# Shaping a minibinder against a cobalamin-binding protein

A histidine sits in a loop of our target, a bacterial cobalamin-binding protein, in the motif this family uses to hold the vitamin's cobalt. Nearby lie helices rich in nonpolar side chains.

Target sequence: MEEMLLLIRDAITAGDEDAAKKLVGEALKAGLEPRNIMERAMMPAMEDIGERFSRNEAFIPELIVAAAAMQEGMQLLKPLLTAGEKGSGKVVLGTVYGDIHSIGKNLVRMCMEGAGFEVIDLGEDLKTEVFVEAYKEYSPDILGLSALLSSTMQRMKEVIDAVRVIDPSALIMVGGAPVTSDYAIEIGASGYASNAFEAAMNAKELIV

Starting binder, 65 residues in three helices: SKRKEFEERLASEAERLLKMFESGEITFEEFYKRFEPLMQEVDEGEDYGLQFMFQLILSKAKQLQ

Backbone model:
């Protein structure tokens, strides 16, 4: 079973679409859980190529072929991930007021669902009271906020403060292009994520 | 193929924007304003591999900021 995961990882990093599709299919027939294939093969492969890319040891052509190989495996895994394991907790997601962008949330949702979270996506351009009412209604284990403009990310502090009036122990994660880990600390967020993979992993760590 | 052509166009545009940012020709805010429509095209589809790729590109740009 560990051998199959390593083979999938290698196929994706090599950009071998046919091997990735075949090996993921064989892993599923062998009884490997779709979530384990995602977390132990698919995501580590993309993380590896991403680290090399950040160090200028891989370039966009290498990302393209790895992405294509990952896509072949994902076509088999996606339907199973949304029907599969549950029980990690409940996450409510939303983008703050003045910000209508939904970019990256589809991927965050899939990664969170793949990690076993139930995800409730409130949408975009949400006023603070919407987050507060959703928090009361859904009682999520984690509230996730995103802001995609520097001009709107100050709204996240308003939401954090308002939710913490209702529940002082609320676990609130923040992310989005202009958001840094330093800013997350400054506004009192419980966690920060710079990408969808990190969001799912950090969310699991928060609820331990 | 049509998918390959789509991938190549989006990747070429993303690479161009990243190089402009890395060289200091544009700010991160200018990079993101141009990069965001490309991400939106990808997010509206079901190509999760491209979605990951674009997240990796954005992550590198944020890291260099």
């Amino acid at each position: 079973m560990e051998e199959m995961l390593l083979l999938i990882r290698d196929a994706i990093t090599a950009g071998d679409e046919d091997a990735a599709k075949k090996l993921v299919g064989e892993a599923l027939k062998a009884g490997l859980e779709p979530r384990n294939i995602m977390e132990r093969a698919m995501m580590p492969a993309m993380e590896d190529i991403g680290e090399r890319f950040s160090r200028n040891e891989a370039f966009i052509p290498e990302l393209i072929v790895a992405a294509a190989a990952m896509q072949e495996g994902m076509q088999l895994l996606k339907p199973l991930l949304t029907a599969g394991e549950k029980g990690s907790g409940k996450v409510v997601l939303g983008t703050v007021y003045g910000d209508i962008h939904s970019i990256g949330k589809n991927l965050v949702r899939m990664c969170m669902e793949g990690a076993g979270f139930e995800v409730i996506d409130l949408g975009e351009d949400l006023k603070t009271e919407v987050f507060v009412e959703a928090y009361k209604e859904y009682s999520p284990d984690i509230l996730g906020l995103s802001a995609l403009l520097s001009s709107t990310m100050q709204r996240m502090k308003e939401v954090i403060d308002a939710v913490r009036v209702i529940d002082p122990s609320a676990l609130i994660m923040v992310g989005g292009a202009p958001v840094t880990s330093d800013y997350a600390i400054e506004i009192g967020a419980s966690g920060y994520a710079s990408n969808a993979f990190e969001a799912a992993m950090n969310a699991k760590e928060l609820i331990v | 193929s049509k998918r390959k052509e789509f991938e190549e166009r989006l990747a070429s545009e993303a690479e161009r924007l990243l190089k402009m940012f890395e060289s200091g020709e544009i700010t991160f805010e200018e990079f993101y304003k141009r990069f965001e429509p490309l991400m939106q095209e990808v997010d509206e589809g079901e190509d999760y591999g491209l979605q990951f790729m674009f997240q990796l590109i954005l992550s590198k740009a944020k890291q260099l900021q």

Every structure and effect on binding here is a computed estimate, plausible perhaps, but never measured. Each step mutates the template, the best design so far.

## K62R

What does arginine do near the end of helix 3? The design ranks about the same. K62 hydrogen-bonds to target Y192 and the backbone of G176 and V179, whereas R62 rests against target L149, with no apparent net cost.

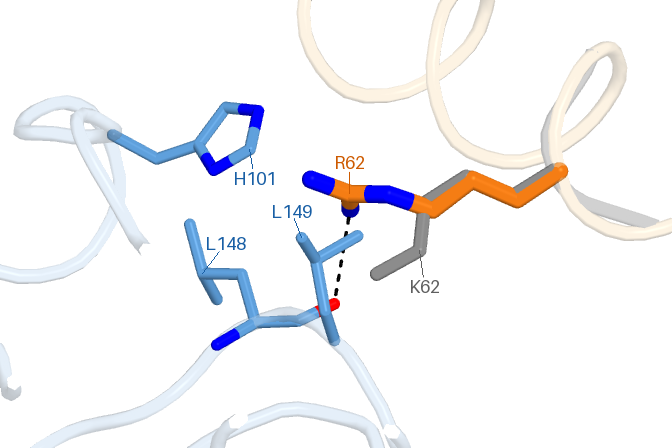
K62R near target H101, L148 and L149, with the old binder laid onto the new pose (old side chain gray, new orange, target residues blue). The close-ups each come from a single predicted structure, whose polar contacts are dashed; the description keeps to bonds found in a majority of the models.

## L56F and K60L

Does a more hydrophobic helix 3 help? Predicted binding is unchanged. L56 touches target G50, and F56 also reaches M46, F53 and L63. Meanwhile, L60 stays against target F53 but loses lysine's hydrogen bonds to that residue's backbone and to N56.

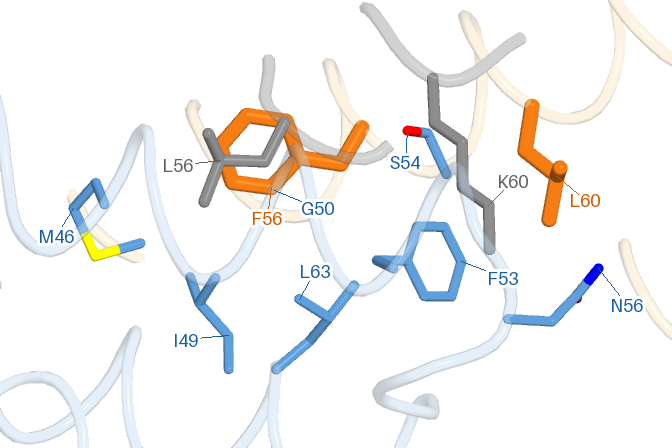
L56F and K60L beside target M46, G50, F53, N56 and L63.

## K62M

What if position 62 loses its charge? The effect is computed to be neutral. Methionine trades lysine's hydrogen bonds for packing against target L148 and L149, again suggesting those bonds are replaceable.

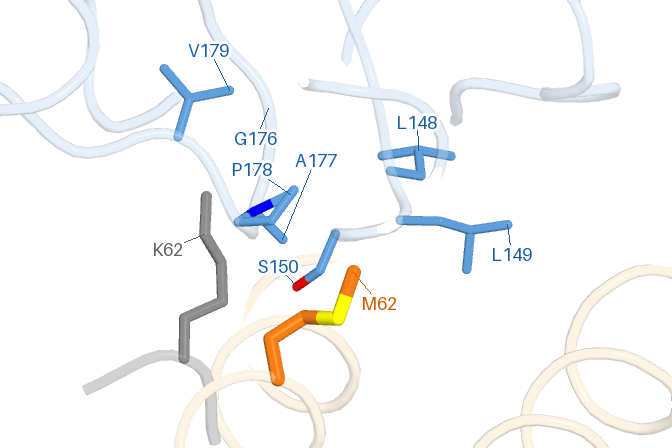
K62M with target L148, L149, G176 and V179.

## L56M and I57K

How do methionine and lysine fare side by side in helix 3? The pair is predicted to weaken binding sharply. In the template, L56 meets target G50 and I57 meets target F53 and I60. The variant cannot be placed reliably, so burial of lysine's charge is only a possible explanation.

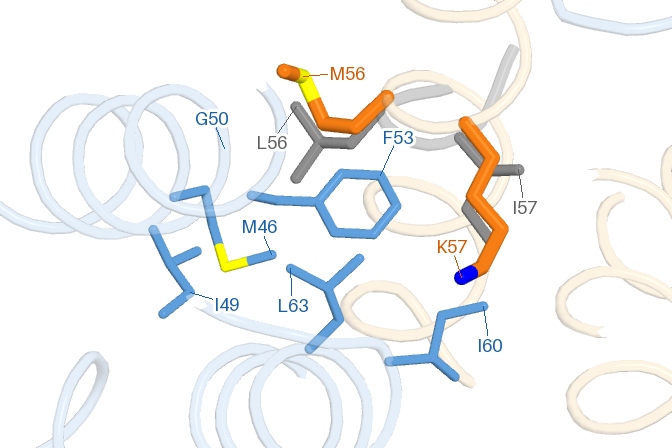
L56M and I57K laid onto the earlier pose, near target G50, F53 and I60.

## M39W

What does tryptophan bring to helix 2? The ranking hardly moves. W39 keeps methionine's contact with target I103 and adds H101, while binder L18 loses target F53.

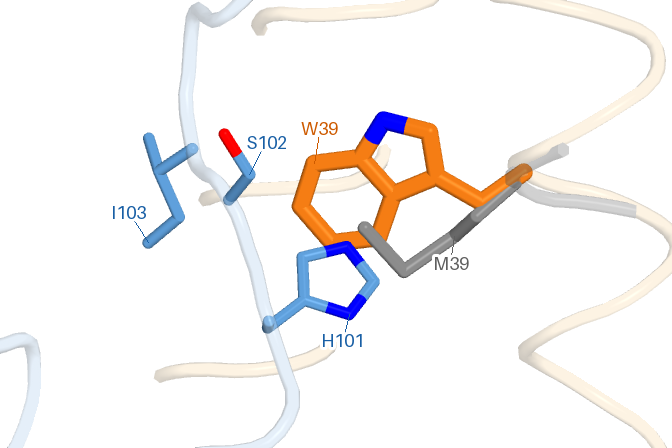
M39W near target H101 and I103, with the old binder laid onto the new pose.

## E36A and M39A

And if two side chains on that helix shrink? The modelled interaction holds steady. A36 loses glutamate's hydrogen bond to target H101 but still touches it, and A39 still meets target I103. Neither original side chain seems essential.

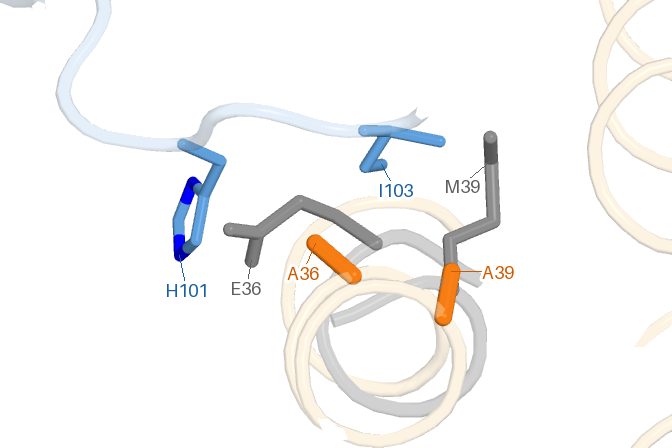
E36A and M39A beside target H101 and I103.

## Q40L

Does leucine suit position 40 in helix 2? It ranks level with glutamine. Both lie against target I103, so this contact appears indifferent to polarity.

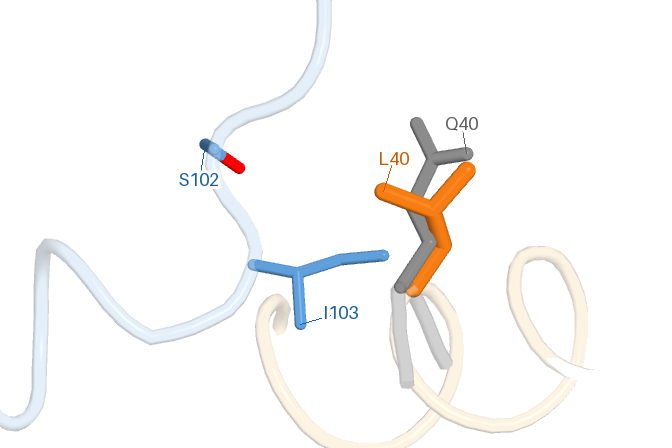
Q40L with target S102 and I103.

## L56M

What does L56M do alone? Predicted binding stays much the same. Like leucine, methionine touches target G50. This points to I57K, alone or in combination, as the source of the earlier large setback.

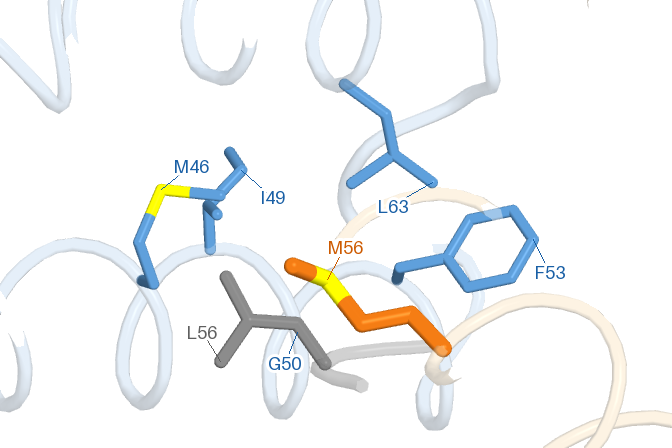
L56M among target M46, G50, F53 and L63.

## L56F

And L56F alone? It is predicted to strengthen binding and enters the template, which until now was the starting design. The ring extends beyond leucine's contact with target G50 to M46, F53 and L63, probably filling a hydrophobic hollow better than leucine or methionine. By inference, K60L cancels this gain in the earlier pair, perhaps through its lost hydrogen bonds.

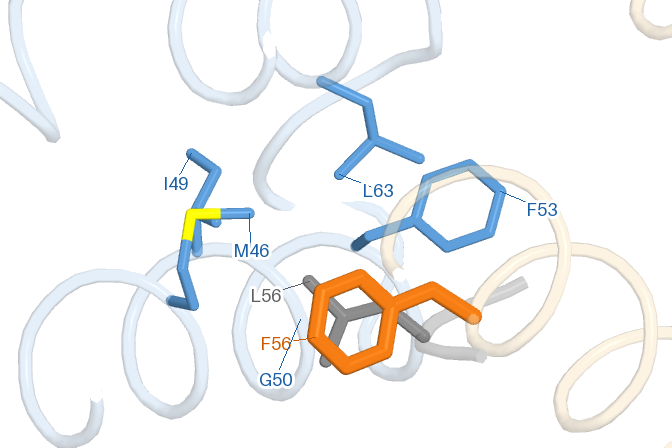
L56F among target M46, G50, F53 and L63.

## E44A

Does removing a charge at the end of helix 2 matter? The mutation is computed to be neutral and is left behind. Neither glutamate nor alanine steadily touches the target, although neighboring D43 gains a hydrogen bond to target S102.

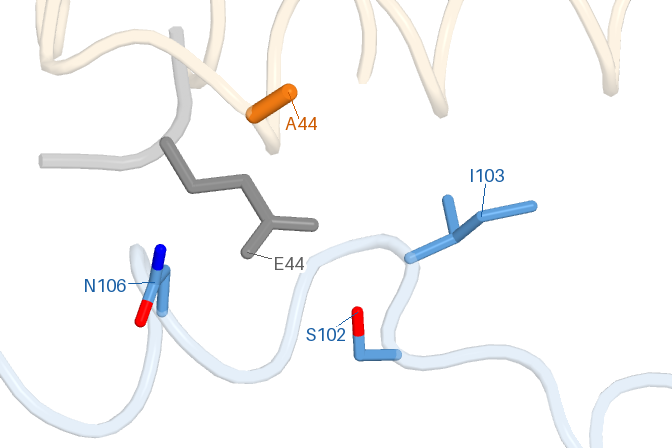
E44A near target S102, I103 and N106.

## G49K and F52Y

What happens with larger side chains early in helix 3? The modelled interaction gets much weaker. K49 keeps glycine's backbone hydrogen bond to target Q71 and adds packing against A67 and A68. Y52 retains target M46, M70 and L107 but loses M43. Elsewhere, binder K4, A11 and E46 lose their links to target E17, I64 and Q71, respectively.

Lysine may crowd a close approach, or tyrosine's hydroxyl may sit poorly among methionines. This step cannot separate the two.

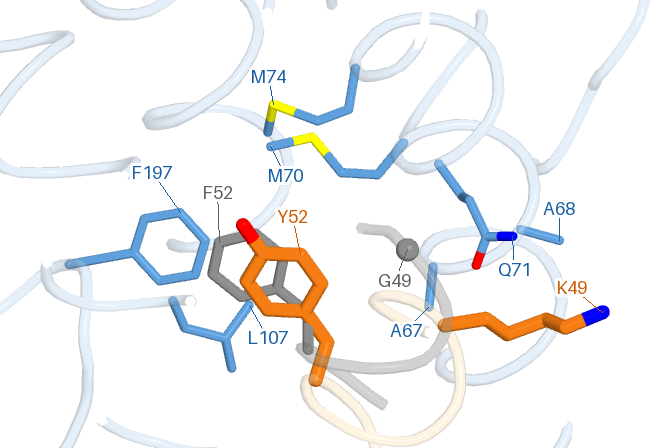
G49K and F52Y with target A67, A68, M70, Q71 and L107.

## E36H and D47N

What follows from replacing acids in helix 2 and the next loop? The pair is computed to be favorable, and both join the template. The pose shifts: H36 gives up glutamate's hydrogen bond to target H101 and has no steady partner, while N47 settles against target Q71, which aspartate only grazes. Binder R3 now reaches target A68, Q71 and E72, though binder Y48 loses its hydrogen bond to target K78.

Less negative charge may suit this acidic target, but neither mutation can take sole credit.

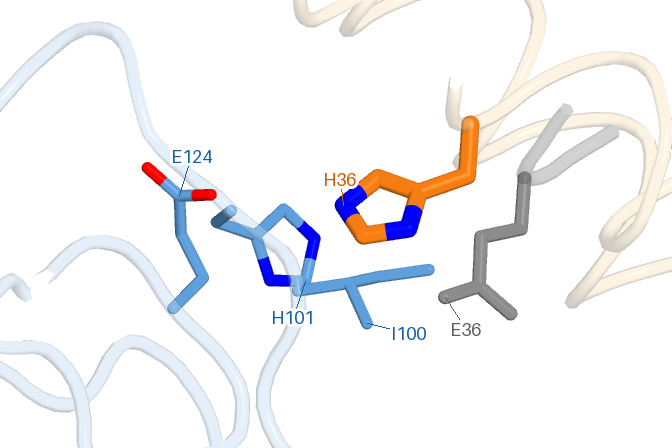
E36H near target I100, H101 and E124.

## Q63E

How about an acid near the binder's C-terminus? The ranking is essentially unchanged, and the template stays. Glutamine and glutamate both merely brush target S54, presumably leaving the charge little to act on.

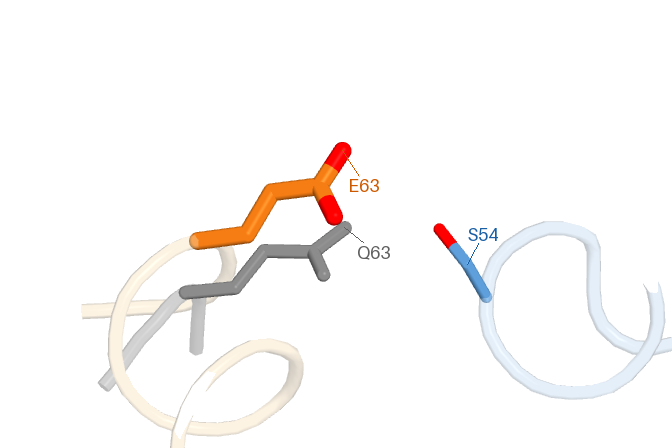
Q63E beside target S54.

## Y32F and M53F

Do phenylalanines in helices 2 and 3 make a difference? Predicted binding is about equal, so neither is kept. Position 32 touches target I100 with or without its hydroxyl. The binder's F53 adds target I60 to methionine's contacts with L63 and I64. The contacts do not explain why this extra packing brings no gain.

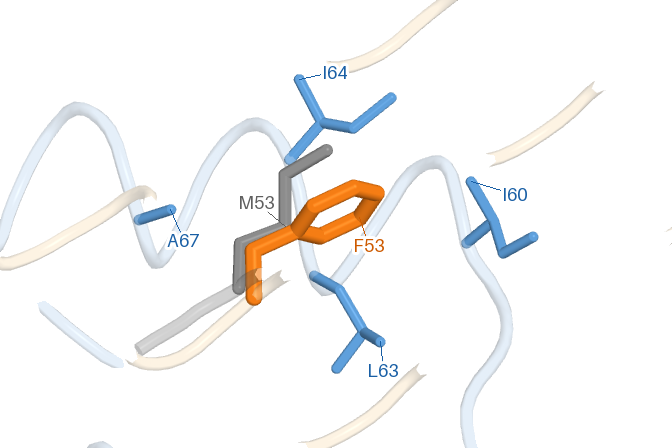
M53F with target I60, L63, I64 and A67.

## Q55D

What does aspartate do midway along helix 3? The modelled interaction gets stronger, and the mutation is kept. Q55 simply leans on target I103. D55 packs against target H101 and I103 and hydrogen-bonds to the backbone of S102 and I103, while binder S59 gains a hydrogen bond to target H101.

A target helix begins here, and the free backbone NH groups at a helix's start welcome a carboxylate, which probably explains the gain.

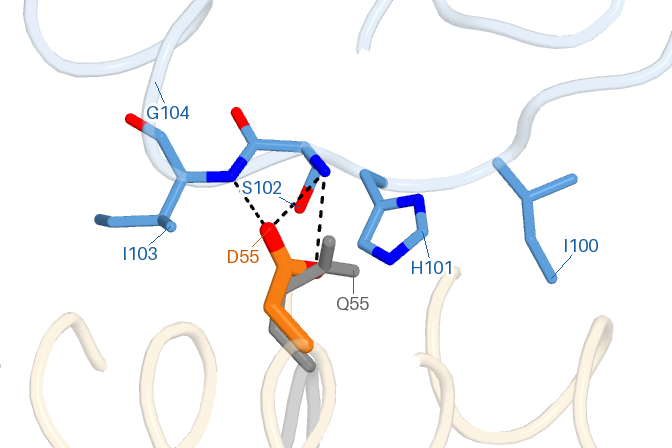
Q55D beside target H101, S102, I103 and G104.

## The resulting design

The best design carries E36H, D47N, Q55D and L56F. It ranks far better than the start, and its interface is confidently predicted.

Final sequence: SKRKEFEERLASEAERLLKMFESGEITFEEFYKRFHPLMQEVDEGENYGLQFMFDFILSKAKQLQ

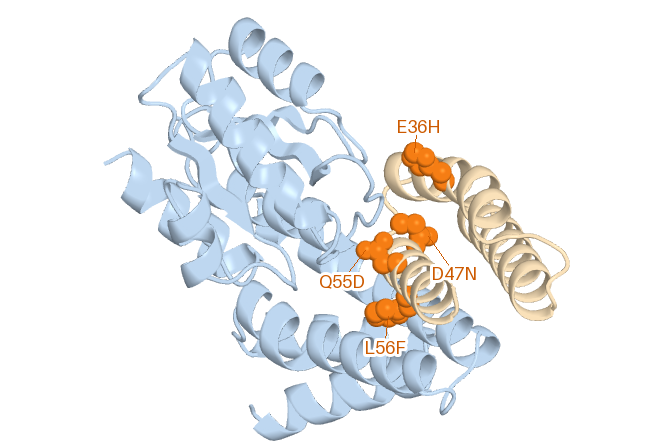
The final complex, with the target pale blue, the binder pale orange and the mutated side chains as orange spheres.

## What does this target want?

The predictions favor a hydrophobic face on binder helix 3: F52 among target M43, M46 and M70, M53 against target L63 and I64, I57 against target F53, and phenylalanine at 56 bridging target M46, F53 and L63.

Around that face, they favor well-placed polar groups: aspartate at 55 for the backbone just beyond target H101, lysine at 60 for target N56 and the F53 backbone, and the backbone of binder Y48 and G49 against target Q71. Binder H36 and N47 are supported only as a pair.

The substitutions tried at binder positions 39, 40, 44, 62 and 63 offer little. The predictions argue against putting lysine at 57, and against combining lysine at 49 with tyrosine at 52.